Interviewer: What is the target, and where does the binder sit?

Designer: It is Lsr2 from Actinomycetes, possibly just one domain of the protein. A 78-residue helical minibinder lies against a site formed by a helical face and neighbouring strands and loops. Every structure here is generated by a model, and every effect on binding is predicted from those structures, not measured.

Interviewer: The target sequence is: MIVQLSADSAHVAEPDDCARLHVTTSLPADAVDGALRGAGIGRLDAEDALLDLEVLRTRARAGAREPDWDEKWTKMIDYARSKGWVTPDDGAVRAHVEYGADR

The starting binder is: SIRRERREFEARVDSLLDYIYELRRERARRGDTGFDDELEDIEIALNFSKLLGPADDQLDELMAELRRIEATIRARAQ

The two are predicted to dock like this:
């Protein structure tokens, strides 16, 4: 799944693809933290996004169509947790930010 | 340079992801889903490896696992 970040919203694209998780944006890097917080989906930590797990799951689940989605979601997050990319409170997951995807 | 190494690493990751996509697509045409879970595990690891950047041995370990699966697939087709 891809979090498409604009100045005032965050849309979860390809929610059935639980083999990938990243943020795409045409925003400048100095605007990304504010946009994530304003969209209520997360915050920036250094160069990476920290995405609120429950918000992300809820938005992705709303668009998902695959009957095994919950199992695939759990598999992806369990991998991230095993690598230390889920925060200790299980509140957020780390995701790479790709700039210029919508040029 | 670090910047060039980063681009080369990401290109290698993307190349492996493209290979896995084609492998799964070819197998799906034959109705063969026997390794989809294992191939998906490698896809997840490859995509998340971009958070680390060019880390020692990470891609080599994933390539070795992919080659092991490929060898098993080939052996069972014979």
């Amino acid at each position: 799944m891809i979090v498409q970040l604009s100045a005032d919203s965050a849309h979860v694209a390809e929610p059935d693809d639980c083999a990938r998780l990243h943020v795409t944006t045409s925003l400048p890097a100095d605007a990304v933290d504010g946009a994530l917080r304003g969209a209520g989906i997360g915050r920036l930590d250094a160069e990476d996004a920290l995405l609120d797990l429950e918000v992300l799951r809820t938005r992705a689940r709303a668009g998902a169509r695959e009957p095994d989605w919950d199992e695939k979601w759990t598999k992806m997050i369990d991998y991230a947790r095993s690598k230390g990319w889920v925060t200790p409170d299980d509140g957020a997951v780390r995701a790479h930010v790709e700039y210029g995807a919508d040029r | 340079s670090i910047r060039r190494e980063r681009r080369e690493f990401e290109a290698r990751v993307d190349s492996l992801l493209d290979y896995i996509y084609e492998l799964r697509r070819e197998r799906a045409r034959r109705g063969d889903t026997g390794f989809d879970d294992e191939l998906e595990d490698i896809e997840i690891a490859l995509n998340f490896s971009k958070l680390l950047g060019p880390a020692d041995d990470q891609l080599d370990e994933l390539m070795a696992e992919l080659r092991r699966i490929e060898a098993t697939i080939r052996a069972r087709a014979q």

The first trial swaps binder D to V at position 41, E to V at 43 and A to M at 45, all in helix 2. D41 forms a salt bridge with target K75, E43 grazes target A19, and A45 rests on target Y79. Tell me what this does to predicted affinity.

Designer: Lowers it sharply, leaving no reliable bound arrangement. The lost salt bridge or crowding at Y79 could contribute, but the swaps can't be separated. The start remains our template, the best design so far, on which each trial builds.

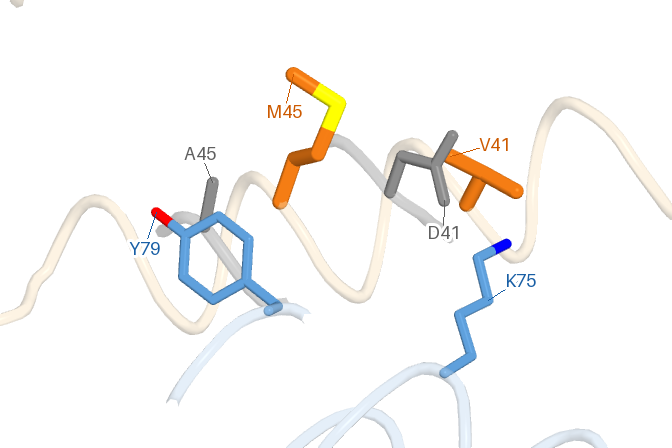
A45M and D41V laid onto the template's pose near target K75 and Y79, with old side chains gray, new ones orange and target residues blue. Each close-up shows one of several predicted models, with close polar atoms joined by dashes; the text counts only contacts that most of the models share.

Interviewer: Next come E to D at position 40, L to T at 51 and L to F at 52. E40 pairs with target K72 and K75, L51 lies against target D48, W85, R94, A95 and H96, and L52 also meets W85. Is this variant predicted to bind less well than the template?

Designer: Yes, far less well, with no convincing placement. Small, polar threonine may cover that broad patch poorly, though either other swap could share the blame.

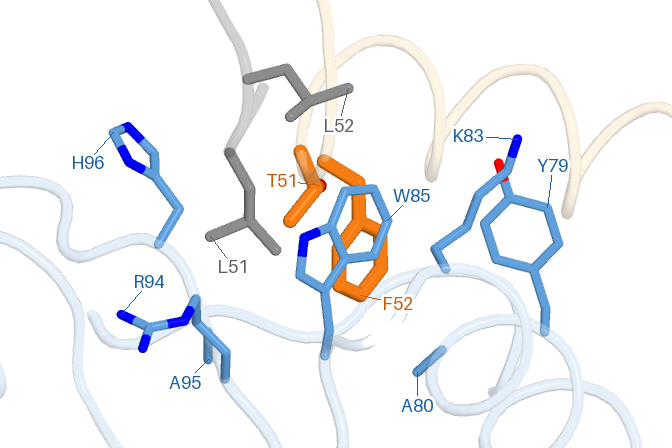
L51T and L52F laid onto the template's pose near target W85, R94, A95 and H96.

Interviewer: Take D to M at position 41 alone, removing the salt bridge to target K75. Would I regret ordering it, binding-wise?

Designer: Probably; predicted binding gets much worse, and the binder has no clear seat. In this setting, methionine apparently can't make up for the lost charge pair by itself.

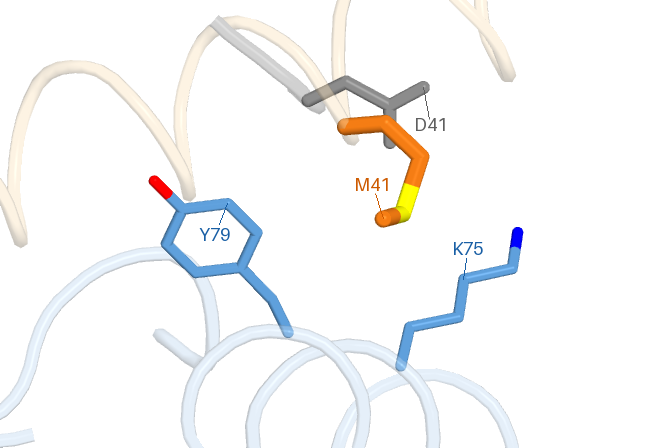
D41M beside target K75 and Y79.

Interviewer: Now E to V at position 10, in helix 1, and F to E at 48. E10 only brushes target H96, while F48 nestles among target L21, M76, Y79, A80 and W85. Does the pair favour binding or disfavour it?

Designer: Strongly disfavours it in the prediction, and no dependable complex emerges. Putting a charge into that hydrophobic pocket is the likely cost, although that swap isn't isolated.

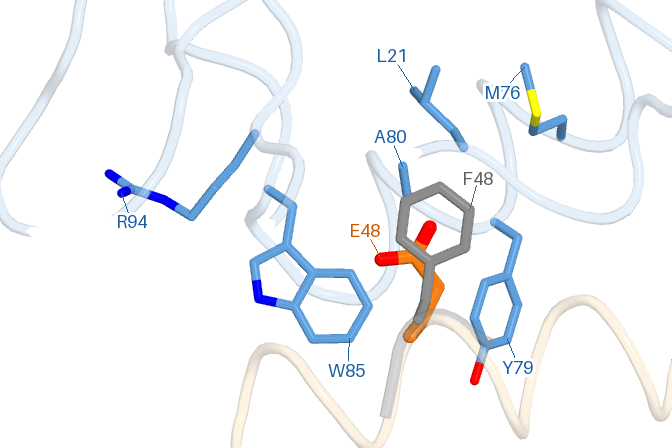
F48E among target L21, M76, Y79, A80 and W85.

Interviewer: Consider E to F at position 40 with D to M at 41. Both acids pair with target K75, and E40 also with target K72. What happens to predicted affinity?

Designer: It rises, and this becomes the template. F40 lies against target C18, A19, K72 and K75, and M41 against target K75 and Y79. Binder D37 now forms a salt bridge with K75, and binder I44 trades K75 for target M76. Since the methionine alone does badly, F40 makes the difference here, plausibly by burying its ring against the lysines' hydrocarbon stems and the neighbouring loop.

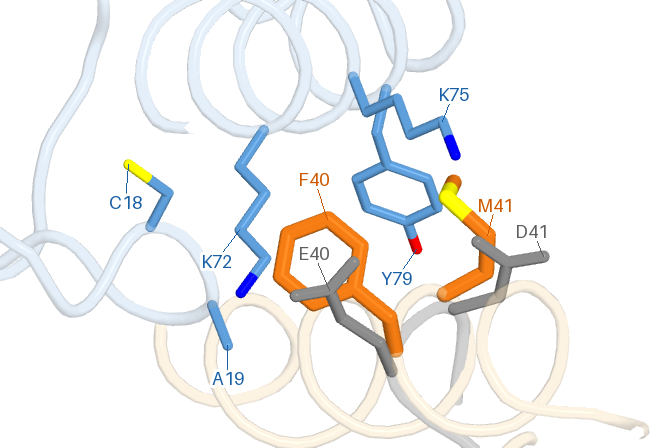
E40F and D41M with target C18, A19, K72, K75 and Y79.

Interviewer: Then D to Q at position 37, replacing that salt bridge partner of target K75. Does the modelled variant bind less well than the template?

Designer: No, about as well, so the template stays. Q37 still touches K75, and the binder shifts, bringing its F35 onto target K72 while loosening some other packing. The charge at 37 seems dispensable.

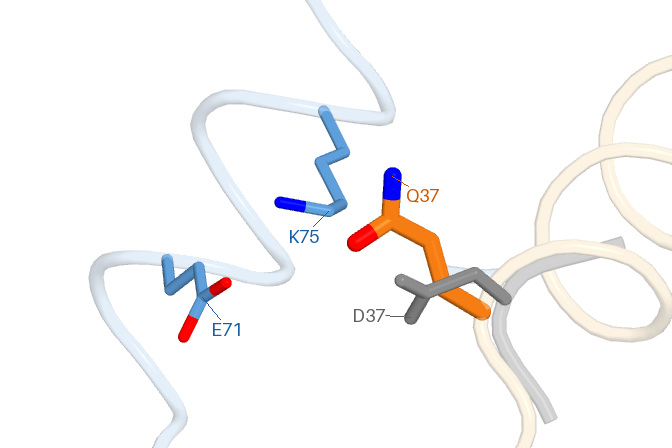
D37Q near target E71 and K75.

Interviewer: Try E to V at position 43 and I to W at 44. Both touch target A19, and I44 also meets target M76 and Y79. Is that an order I'd regret?

Designer: Probably; expected binding falls steeply, with no trustworthy fit. Tryptophan may be too large for the space between the target's loop and helix, though the valine could matter too.

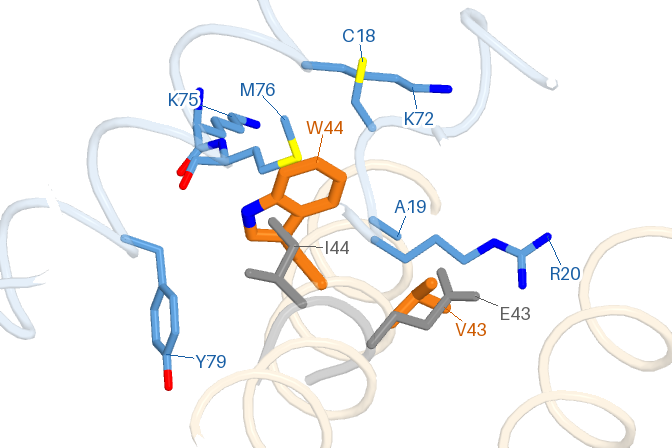
I44W and E43V laid onto the template's pose near target A19, R20, M76 and Y79.

Interviewer: Binder K50 leans on target H96 and forms a salt bridge with target E98. Does K to T at position 50 favour binding or disfavour it?

Designer: Disfavours it, by the prediction. T50 makes no lasting contact with the target, and nearby packing rearranges. Threonine presumably lacks both the reach and the charge to engage E98.

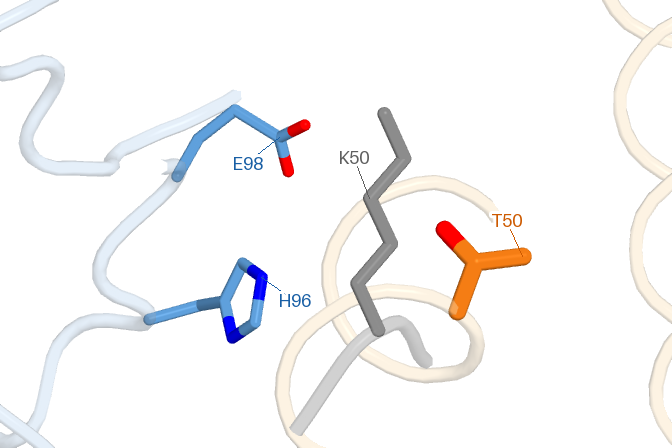
K50T near target H96 and E98.

Interviewer: Next, A to G at position 45 and N to D at 47. A45 touches target Y79, while N47 hydrogen-bonds to the backbone of target A19 and rests on target R20. Tell me what that does to computed affinity.

Designer: Lowers it greatly. G45 hardly reaches Y79, and D47 stays on R20 but bonds to the backbone of target L21 instead. Glycine may weaken the helix, and aspartate lacks asparagine's hydrogen-bond donor. Either could be responsible.

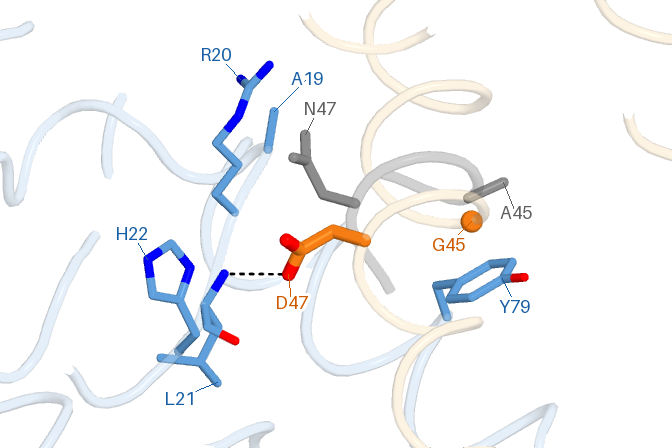
N47D and A45G with target A19, R20, L21 and Y79.

Interviewer: Now F to Q at position 40, F to Y at 48 and L to D at 51. On the target, F40 covers C18, A19, K72 and K75, F48 fills the pocket by M76, and L51 covers the patch around W85 and H96. Is weaker binding than the template's predicted?

Designer: Yes, weaker. Q40 hydrogen-bonds to the target backbone at C18 and K72, and D51 pairs with target R20, but Y48 keeps only target Y79 and W85. The new polar contacts apparently don't repay the lost hydrophobic packing.

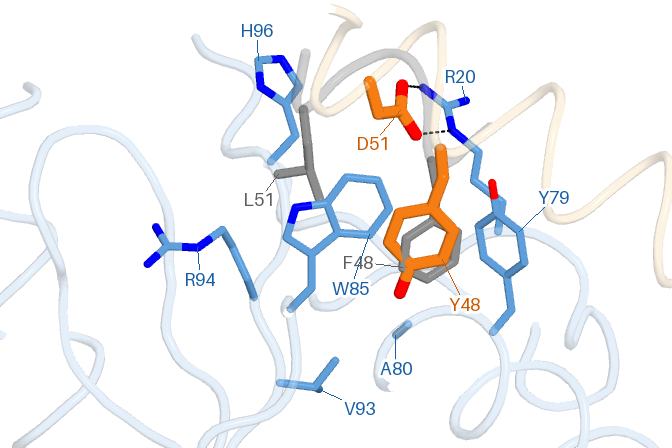
F48Y and L51D near target R20, Y79, W85 and H96.

Interviewer: What about F to I at position 48 alone, replacing the ring among target L21, M76, Y79, A80 and W85? Would I regret that one?

Designer: Probably; predicted binding is far worse, and the binder's position becomes uncertain. Being hydrophobic seems insufficient, as a shorter, branched side chain may not fill the ring's space.

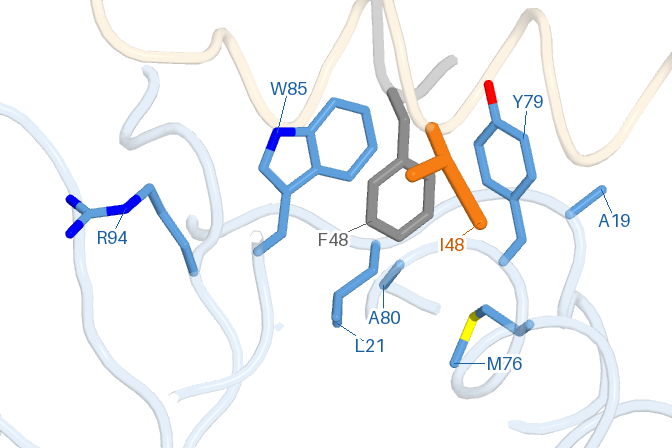
I48, from the F48I swap, among target L21, M76, Y79, A80 and W85.

Interviewer: Suppose we swap F to M at position 48, in that same pocket, and K to I at 50, where lysine meets target H96 and E98. Favourable for binding or unfavourable?

Designer: Very unfavourable, as modelled. M48 reaches only target Y79 and W85, and I50 has no steady partner. The binder shifts, and its L51 leaves target D48, W85 and R94. The two swaps may compound each other.

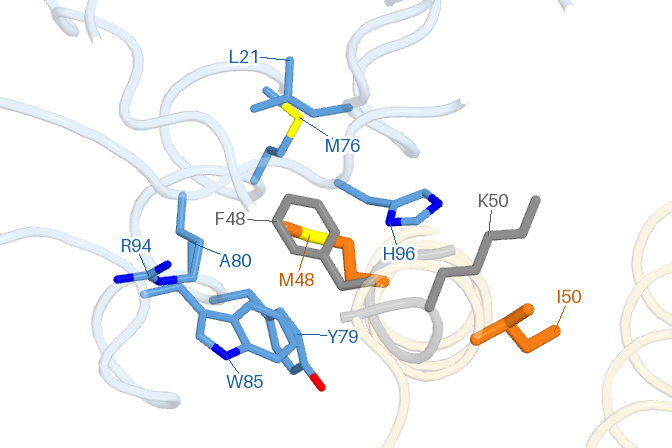
F48M and K50I with target M76, Y79, W85 and H96.

Interviewer: Binder I44 sits against target A19, M76 and Y79. Tell me what I to F at position 44 does to affinity.

Designer: Cuts predicted affinity severely, with no credible docked arrangement. Together with the tryptophan variant, this suggests there is too little room for an aromatic ring.

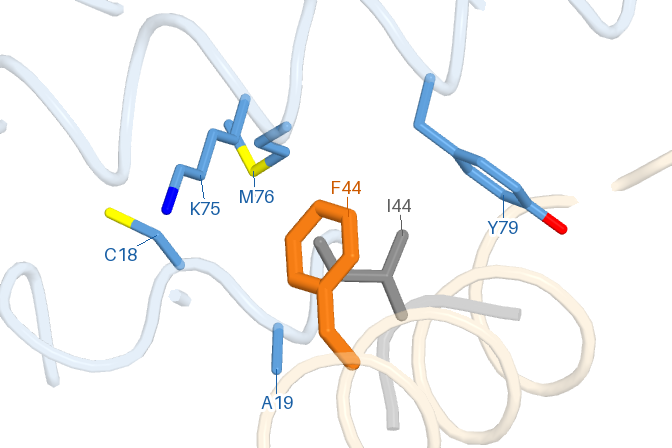
I44F beside target A19, M76 and Y79.

Interviewer: And F to M at position 48 by itself, in the pocket lined by target L21, M76, Y79, A80 and W85? Does it bind less well than the template?

Designer: Yes, less well in the prediction, though the drop is smaller than with K50 also replaced. M48 again holds only Y79 and W85. A flexible chain probably fills this pocket less completely than phenylalanine's flat ring.

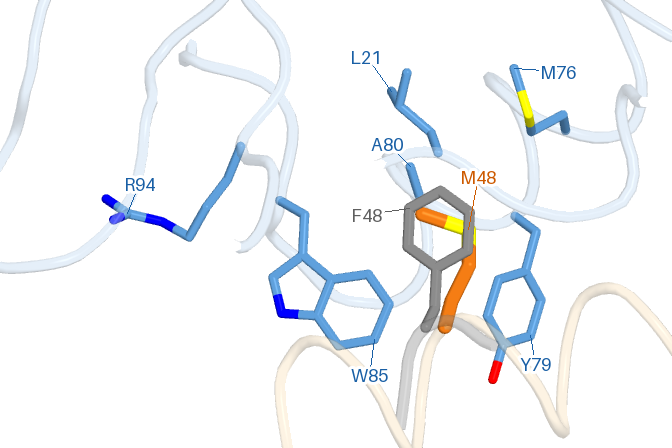
F48M among target L21, M76, Y79, A80 and W85.

Interviewer: Next are E to L at position 10, E to D at 43 and A to I at 45. E10 lies near the like charge of target E98, E43 touches target A19, and A45 touches target Y79. Would I regret ordering these?

Designer: No, predicted binding improves, and this becomes the template. L10 has no steady target contact, while D43 and I45 keep the same partners. The binder shifts, gaining contacts such as its L51 with target H22 and losing others, including its D37 salt bridge. Relief of repulsion from E98 may help, but no swap is isolated.

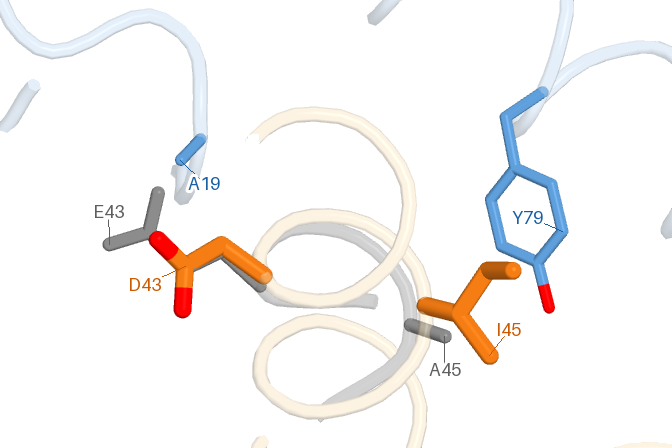
A45I and E43D with target A19 and Y79.

Interviewer: Then I to A at position 45, restoring alanine where isoleucine touches target Y79. Does that favour binding or disfavour it?

Designer: Favours it, as computed, giving a new template. A45 still meets Y79. Binder D43 gains a salt bridge with target R20 and binder E65 reaches Y79, although binder N47 loses its bond to target A19. Alanine may let the helices settle closer, and the previous gain probably comes from position 10, 43 or both.

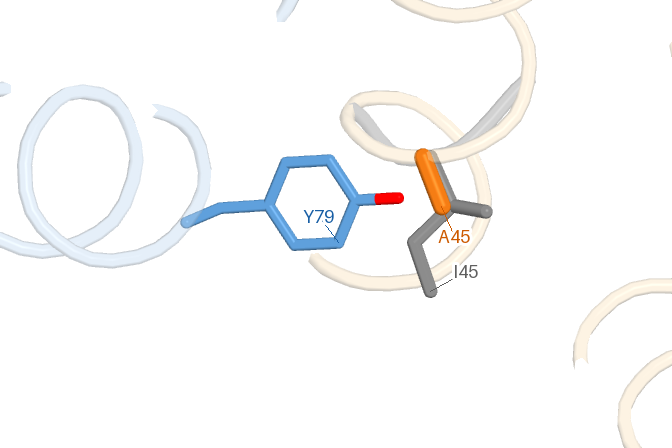
I45A beside target Y79.

Interviewer: Now I to M at position 44, where isoleucine contacts target A19, M76 and Y79. What does that do to expected affinity?

Designer: Lowers it a great deal. M44 keeps those partners and also touches target K75, while binder F48 loses target A80. The contacts don't explain so large a drop, though isoleucine's compact shape may matter.

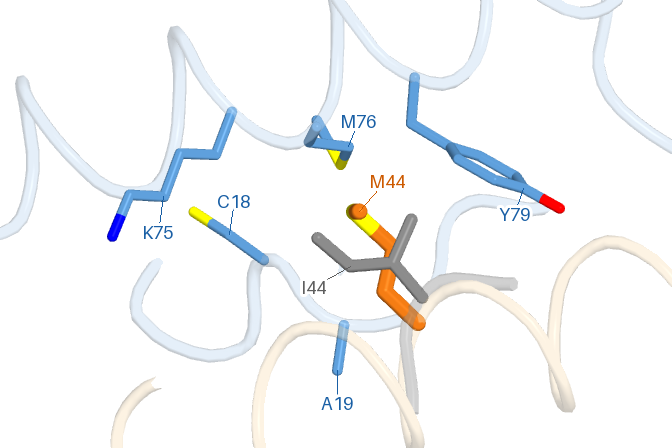
I44M with target A19, K75, M76 and Y79.

Interviewer: In binder helix 3, Q58 hydrogen-bonds to the backbone of target K83. With Q to A at position 58, is the variant predicted to bind less well than the template?

Designer: Yes, far less well, with no well-defined complex. Alanine's side chain can't make that bond, which may help anchor helix 3.

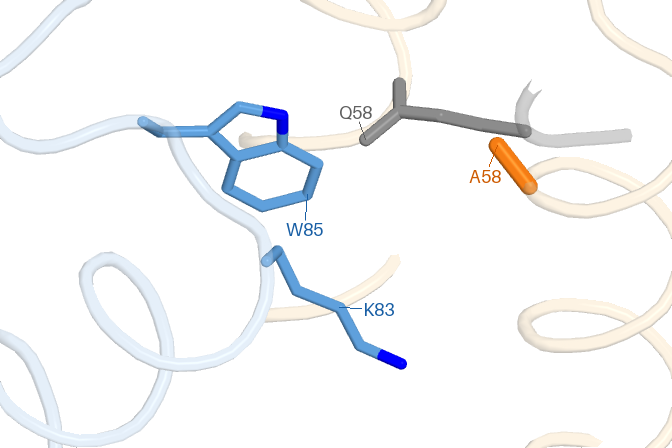
Q58A near target K83 and W85.

Interviewer: Which design comes out best overall?

Designer: The template with alanine restored at 45, predicted to bind far better than the start. It carries E to L at position 10, E to F at 40, D to M at 41 and E to D at 43.

Its sequence is: SIRRERREFLARVDSLLDYIYELRRERARRGDTGFDDELFMIDIALNFSKLLGPADDQLDELMAELRRIEATIRARAQ

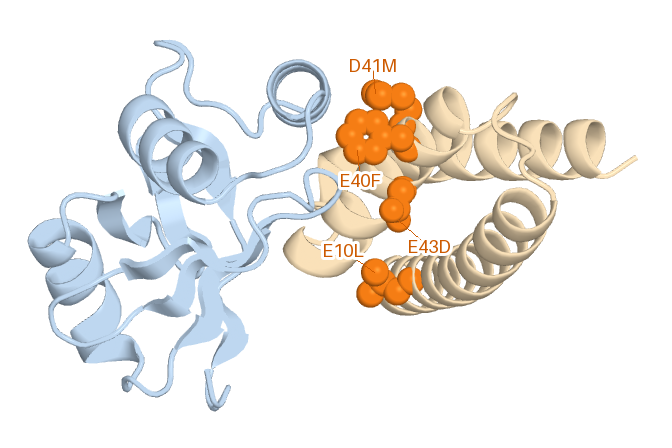
The whole final complex, with the target pale blue, the binder pale orange and side chains that differ from the start as orange spheres.

Interviewer: So what does this target want from a binder?

Designer: The predictions favour a closely fitted hydrophobic face on helix 2. That means phenylalanine at 40 against target C18, A19, K72 and K75, with methionine beside it at 41, isoleucine at 44, a small alanine at 45 against target Y79, and phenylalanine at 48 among target M76, A80 and W85. Leucines at 51 and 52 cover the region around target W85 and H96, though neither is varied alone.

Around that face, they favour polar partners: binder D43 and N47 at target R20, lysine at binder position 50, and binder Q58 bonding to the backbone of target K83, whose charge pairs with binder E61 and E65. They argue against aromatic rings or methionine at 44, smaller or more polar replacements at 48, shortening 50 or 58, and removing the acid at 41 without phenylalanine at 40.